# Reading a minibinder's interface with a MerR family regulator

The target was a MerR family transcriptional regulator from Bacillota, possibly just one domain of it. Its binding site was mostly helical, mixing aromatic and aliphatic side chains with polar and positively charged ones.

Target sequence: MTAQYSIGEFAKLTGLSTYTLRYYEKEKLITPARDNHERRFYTEHDIKWVGFLLYLKGTGMSMNEIKQYVKLRAQGDETIPARRELLNQVQARCVAQIEEMKMKM

Starting minibinder, 84 residues: MSIRERVEEAARALKAELGDGYSIRISVHRNKKKRMYLAEIILYDEKGRKLGILLLLLRENSEEDYKRMVVKIKNFADAAPFFQ

The two are predicted to dock like this:
Amino acid sequence: MTAQYSIGEFAKLTGLSTYTLRYYEKEKLITPARDNHERRFYTEHDIKWVGFLLYLKGTGMSMNEIKQYVKLRAQGDETIPARRELLNQVQARCVAQIEEMKMKM
Amino acid sequence: MSIRERVEEAARALKAELGDGYSIRISVHRNKKKRMYLAEIILYDEKGRKLGILLLLLRENSEEDYKRMVVKIKNFADAAPFFQ
Repeated sequence: MTAQYSIGEFAKLTGLSTYTLRYYEKEKLITPARDNHERRFYTEHDIKWVGFLLYLKGTGMSMNEIKQYVKLRAQGDETIPARRELLNQVQARCVAQIEEMKMKM
Repeated sequence: MSIRERVEEAARALKAELGDGYSIRISVHRNKKKRMYLAEIILYDEKGRKLGILLLLLRENSEEDYKRMVVKIKNFADAAPFFQ
């Protein structure tokens, strides 16, 4: 059985505001399903997906980079190399910062 | 409990939650002068390909940074299925 959450419940579970969730939907970062009355609902899969978006944001990815990744992912498996390259570029920036900090430490 | 031990424990809990389809590598470095820890957690798939990296910078004796770390590790665990 898959739990279904309203936007208010989902906001509490993810730690995001409903404003942020509506913004993410507008930017096509999240696509909640609709019930029989055309109301948004979210699932456990959406919780994990938001975790992924928040992880990407935490790596220092810009909103445009995050949108690019999500768009590539939506196109299917043929974009896996391009998605991996984008992640590698972001991770390389983070690793470079870490190495600089280690030299100063 | 030290920050190093907390990071390693949280990362092992992450590994246990993820199961056999993933592996992780943990590296923790201390800067004694600046009283900070730098932690690196790398996630690999079953074929050994690097899927993702989580970088953590924590001040010693900072419960705020520890709480933030717990959230970041949870997000990283949730992210695992989406790294391709």

The binder's second helix lay against target W49, F52 and Y55, while its strands reached toward target C94, I98 and K102. Each design made one replacement in the baseline, the best design so far. All structures were modeled, and every binding effect was predicted rather than measured.

## 1. G52D

Binder G52, in the third strand, only grazed target Y55 and Q91. With aspartate there, the design ranked far lower than the start. It could not be placed reliably on the target, so no contacts were available to explain the drop.

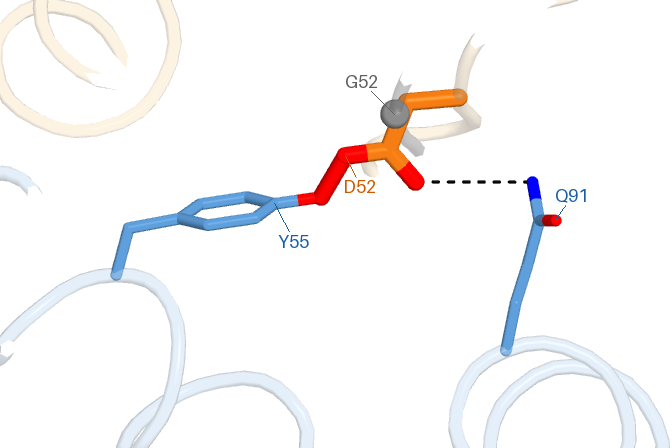
G52D is shown near target Y55 and Q91, with the old side chain gray, the new one orange and target residues blue. In every panel, a dashed line is a polar contact in that particular model; only those that persist from model to model count as bonds in the text.

## 2. N75Y

In the binder's second helix, N75 rested against target G51 and L54. Tyrosine was inferior by the score. It kept both partners, but binder I53 lost target Q91 and binder A79 lost target Y55. The bulky ring may have shifted the fit, despite new contacts elsewhere.

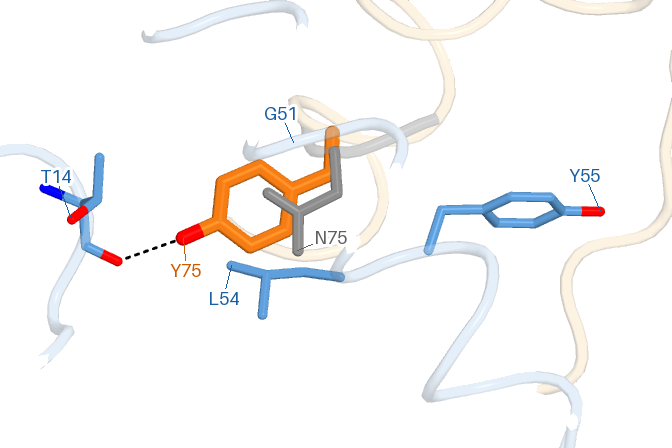
N75Y is shown with target T14, G51, L54 and Y55.

## 3. A79G

One helical turn along, binder A79 touched target F52 and Y55. Glycine gave higher predicted affinity, and this design became the baseline. G79 only brushed target F52, and binder N75 lost target L54. Fewer contacts hardly explained a gain, though removing the methyl group may have relieved crowding.

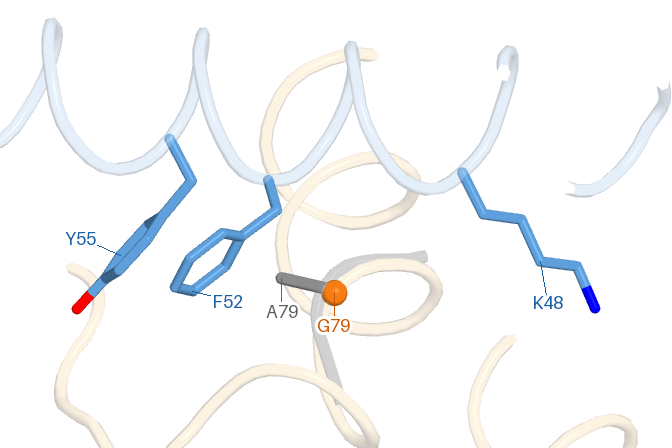
A79G appears beside target K48, F52 and Y55.

## 4. N75L

Binder N75, now touching only target G51, was replaced by leucine. The design ranked lower than the baseline. The contact survived, leaving the cause unclear. Since tyrosine also lost ground, the position perhaps suited a small polar side chain.

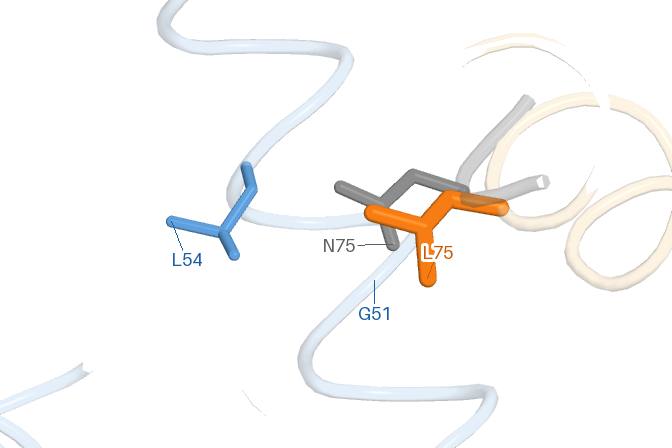
N75L is drawn with target G51 and L54.

## 5. G52T

Threonine replaced binder G52, which had little contact with target Y55 and Q91. Predicted affinity was far lower. T52 packed against and hydrogen-bonded to target Y55, and binder D78 gained a salt bridge to target K48, but binder L55 traded target C94 for Q97. Together with G52D, this suggested a need for glycine's small size or backbone freedom.

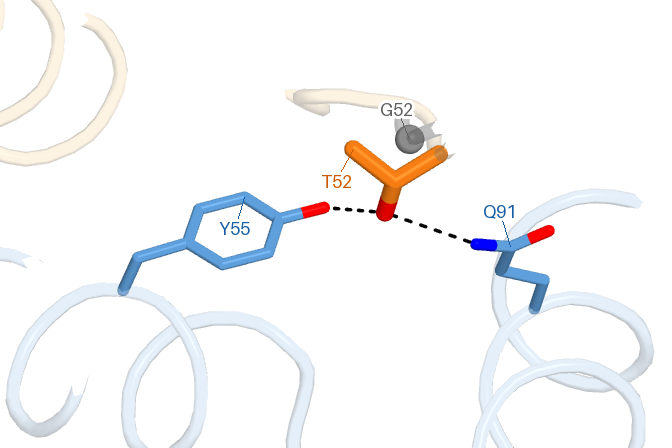
G52T is shown beside target Y55 and Q91.

## 6. H29E

On the first strand, binder H29 leaned on target K102. Glutamate left the ranking essentially unchanged and was not kept. It formed a salt bridge with that lysine, while binder L38 lost target M105. The cost of stripping water from the charges may have offset their attraction.

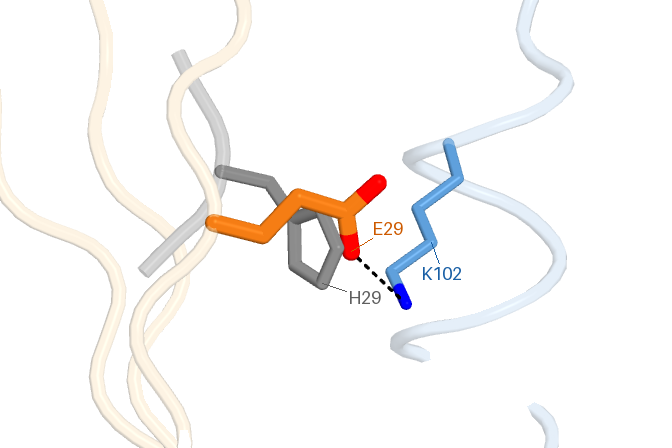
H29E appears with target K102.

## 7. L55P

Binder L55, in the third strand, lay against target C94 and I98. Proline was superior by the score and joined G79 in the baseline. P55 kept both partners, and binder E40 gained a salt bridge to target K102. Binder L38 left target I98, and binder R49 no longer sat near the like-charged target R84. Proline often disrupts strands, but here its constrained backbone may have favored a better fit.

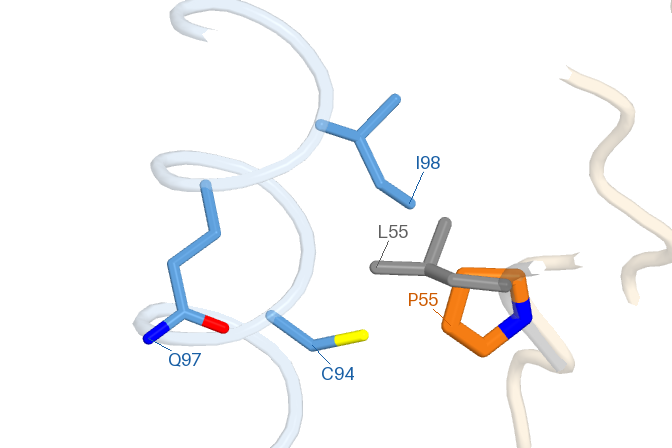
L55P is drawn with target C94, Q97 and I98.

## 8. L54I

The neighboring binder residue, L54, packed against target Y55. Its isomer isoleucine ranked far lower. I54 scarcely reached the tyrosine, and binder R49 returned near target R84. Branching closer to the backbone probably spoiled the fit against the ring.

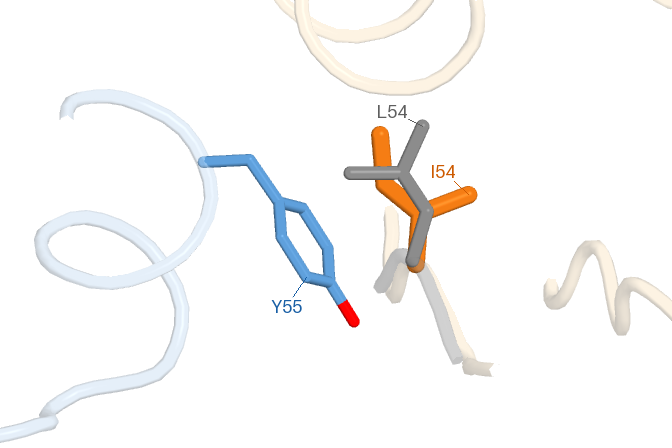
L54I is shown with target Y55.

## 9. L56I

Binder L56, also in the third strand, had no lasting target contact. With isoleucine, predicted affinity was about the same, and the baseline stood. I56 made no steady contact either, which likely explained the tolerance.

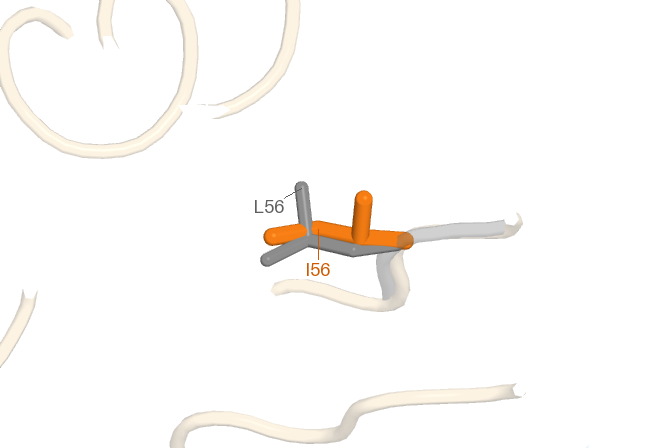
L56I appears with no target residue close enough to draw.

## 10. R49K

In the baseline, binder loop residue R49 had no consistent partner on the target. Lysine was comparable by the score and was not adopted. K49 touched target R84, bringing positive charges together, so packing and repulsion may have canceled.

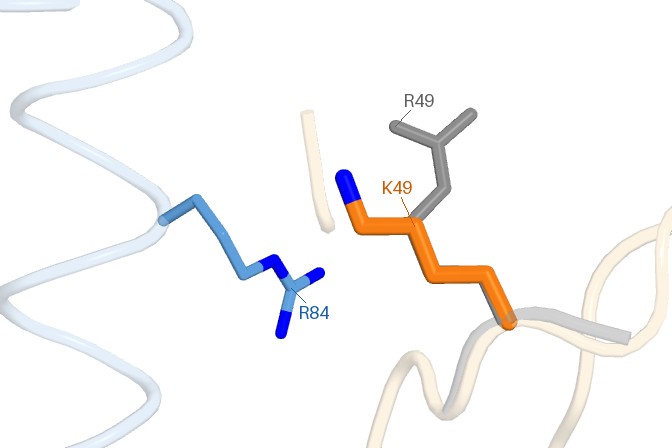
R49K is drawn beside target R84.

## 11. L54P

Proline took the place of binder L54, which rested on target Y55. The design was far inferior by the score. P54 touched target Y55, T59 and C94, but backbone hydrogen bonds from binder L51 to target Q91 and binder I53 to target Y55 disappeared. Binder G52 bonded to that tyrosine instead. Proline, lacking an amide hydrogen, probably rearranged the strand.

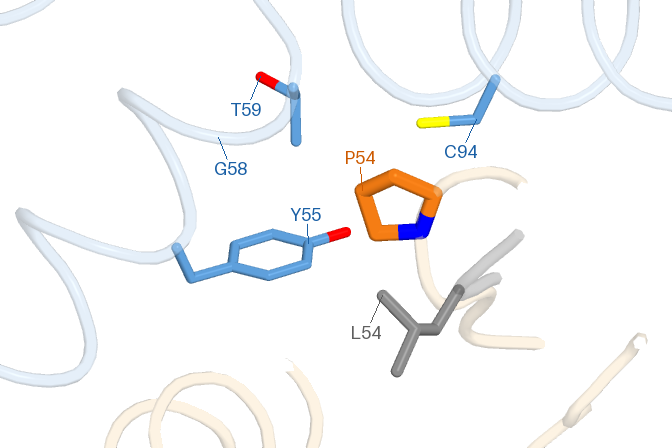
L54P is shown with target Y55, G58, T59 and C94, the old binder laid onto the new pose.

## 12. L51H

Binder L51, in the third strand, hydrogen-bonded through its backbone to target R84 and Q91. Histidine lowered predicted affinity. Only the bond to target Q91 remained, suggesting that the ring had nudged the backbone out of position.

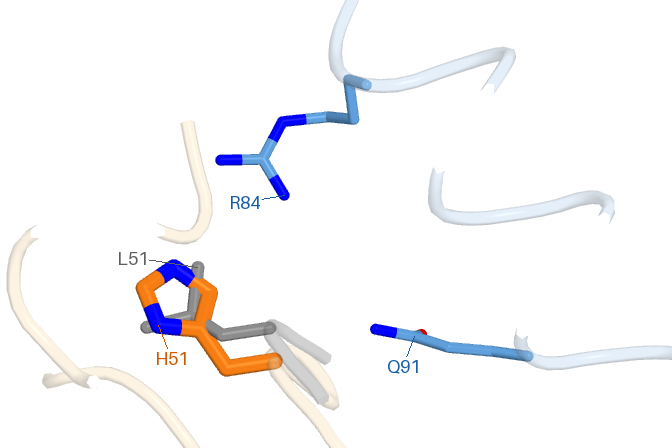
L51H appears beside target R84 and Q91.

## 13. F82G

Binder F82, in the second helix, nestled among target H45, K48, W49 and F52, with backbone hydrogen bonds to target Y69 and R73. The glycine design ranked far lower. Those bonds persisted, but all the residue's packing vanished, probably leaving a largely aromatic pocket empty.

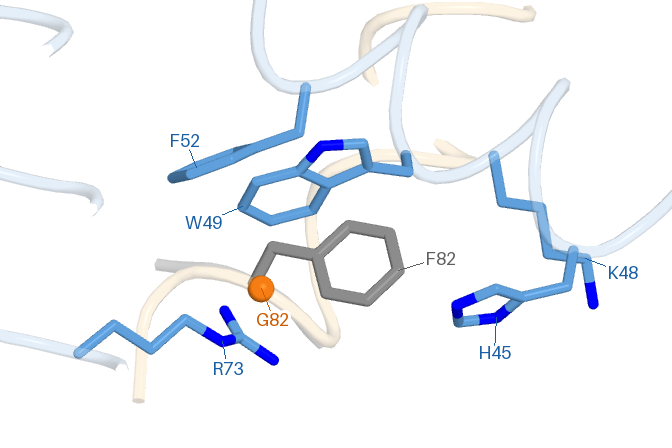
F82G is shown among target H45, K48, W49, F52 and R73.

## 14. E40P

On the second strand, binder E40 touched target I98 and formed a salt bridge with target K102. Proline ranked about level with the baseline and was not carried forward. P40 kept the packing without the bridge, while binder L38 exchanged target K102 for I98. The charge pair therefore seemed dispensable.

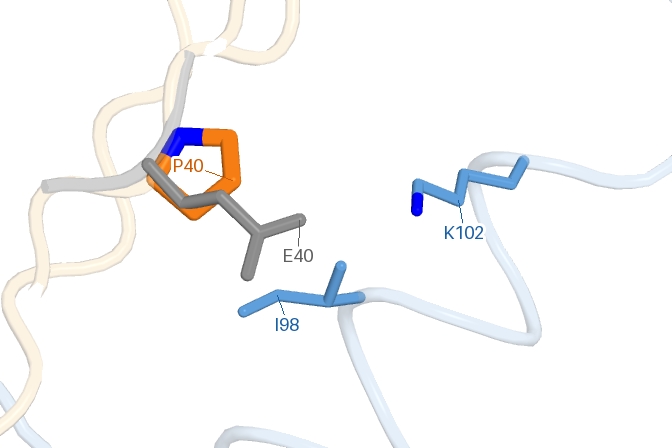
E40P is drawn with target I98 and K102.

## 15. L51Q

Glutamine replaced binder L51, whose backbone bonded to target R84 and Q91. Predicted affinity hardly moved, so leucine stayed. Unlike histidine, glutamine preserved both bonds, implying that backbone placement mattered more here than hydrophobicity.

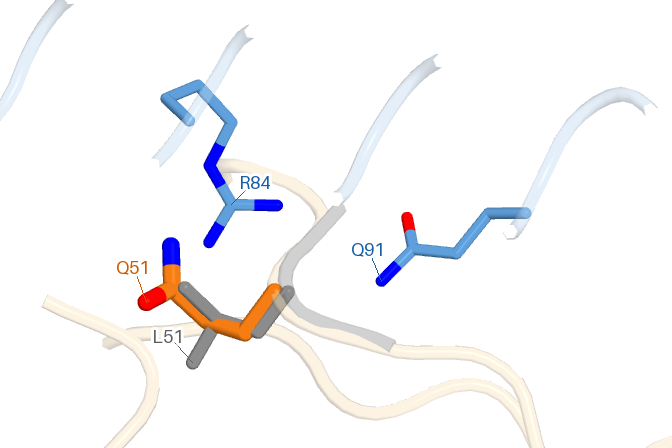
L51Q is shown near target R84 and Q91.

## 16. F82I

Isoleucine replaced the ring of binder F82, which contacted target H45, K48, W49 and F52. Predicted affinity fell far below the baseline's. Of those partners, I82 reached only W49 and F52. Its backbone bond to target Y69 was lost, as was binder Q84's to target R83. The shorter, branched side chain apparently underfilled the pocket.

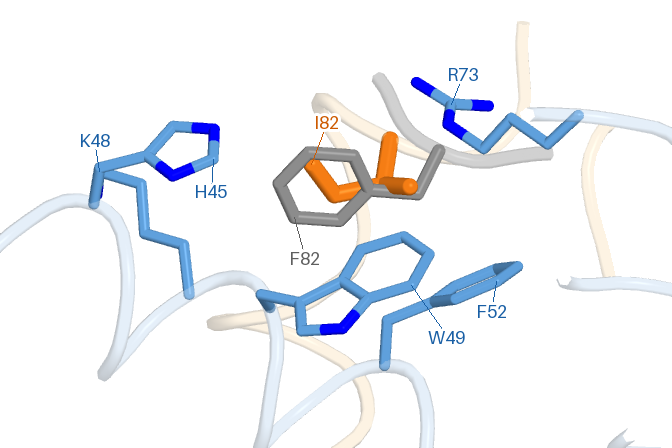
F82I appears among target H45, K48, W49, F52 and R73.

## 17. E40D

Binder E40, which met target I98 and paired with target K102, was shortened to aspartate. The two designs were about equal by the score, and glutamate remained. D40 retained both interactions, so the extra reach seemed unnecessary.

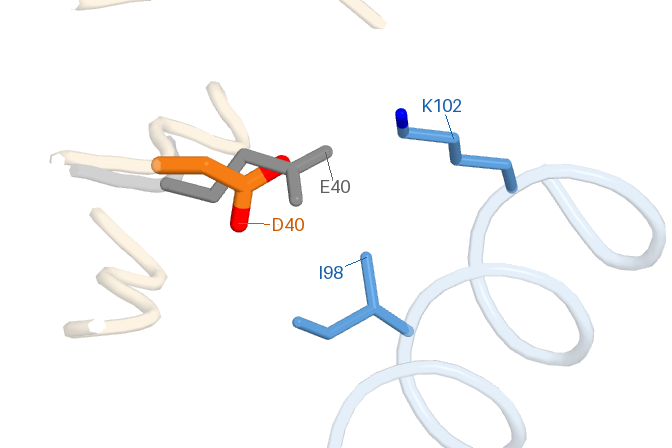
E40D is shown beside target I98 and K102.

## 18. F82M

Methionine stood in for binder F82 amid target H45, K48, W49 and F52. This design ranked lower. M82 touched all of them but lost the backbone bond to target Y69. Binder D78 also lost target K48, and binder Q84 lost target R83. A flexible chain could apparently span the pocket without matching a flat ring's fit.

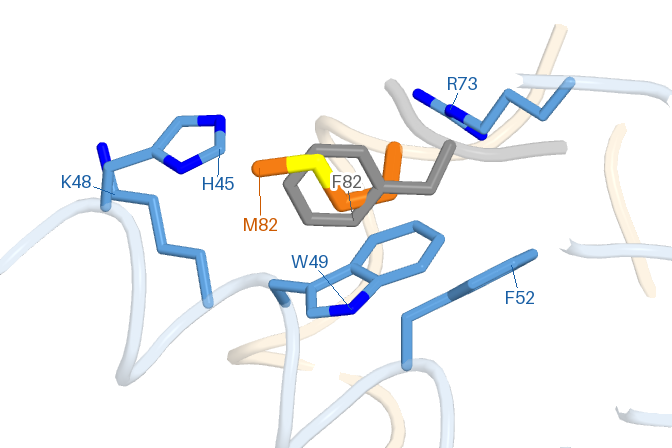
F82M is drawn among target H45, K48, W49, F52 and R73.

## The final design

The best design carried A79G and L55P, and its predicted affinity was far higher than the start's, with a confidently modeled interface.

Final sequence: MSIRERVEEAARALKAELGDGYSIRISVHRNKKKRMYLAEIILYDEKGRKLGILPLLLRENSEEDYKRMVVKIKNFADGAPFFQ

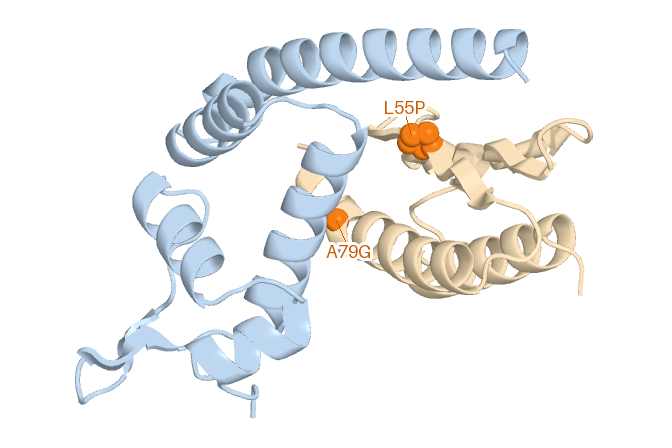
The whole complex shows the target in pale blue and the binder in pale orange, with side chains that differ from the start as orange spheres.

## What this target wanted from a binder

On the binder's second helix, the predictions favored phenylalanine at 82, filling the pocket of target H45, K48, W49 and F52. Methionine was poorer there, and isoleucine and glycine much poorer. They also favored glycine over alanine at binder position 79, and asparagine over leucine or tyrosine at 75. Binder F76 and F83 packed against target Y55, and binder Q84's backbone bonded to target Y69, R73 and R83, but these binder positions were never varied.

On the binder's third strand, the predictions favored glycine at 52, leucine at 54 against target Y55, and proline at 55 against target C94 and I98. Binder position 51 accepted leucine or glutamine, both of which preserved its backbone bonds. Replacements to avoid were histidine at 51, aspartate or threonine at 52, and isoleucine or proline at 54.

Binder positions 29, 40, 49 and 56 tolerated the replacements tried, even when a salt bridge to target K102 was gained or lost. Overall, the predictions appeared to favor side-chain fit and backbone placement over additional contacts or charge pairs.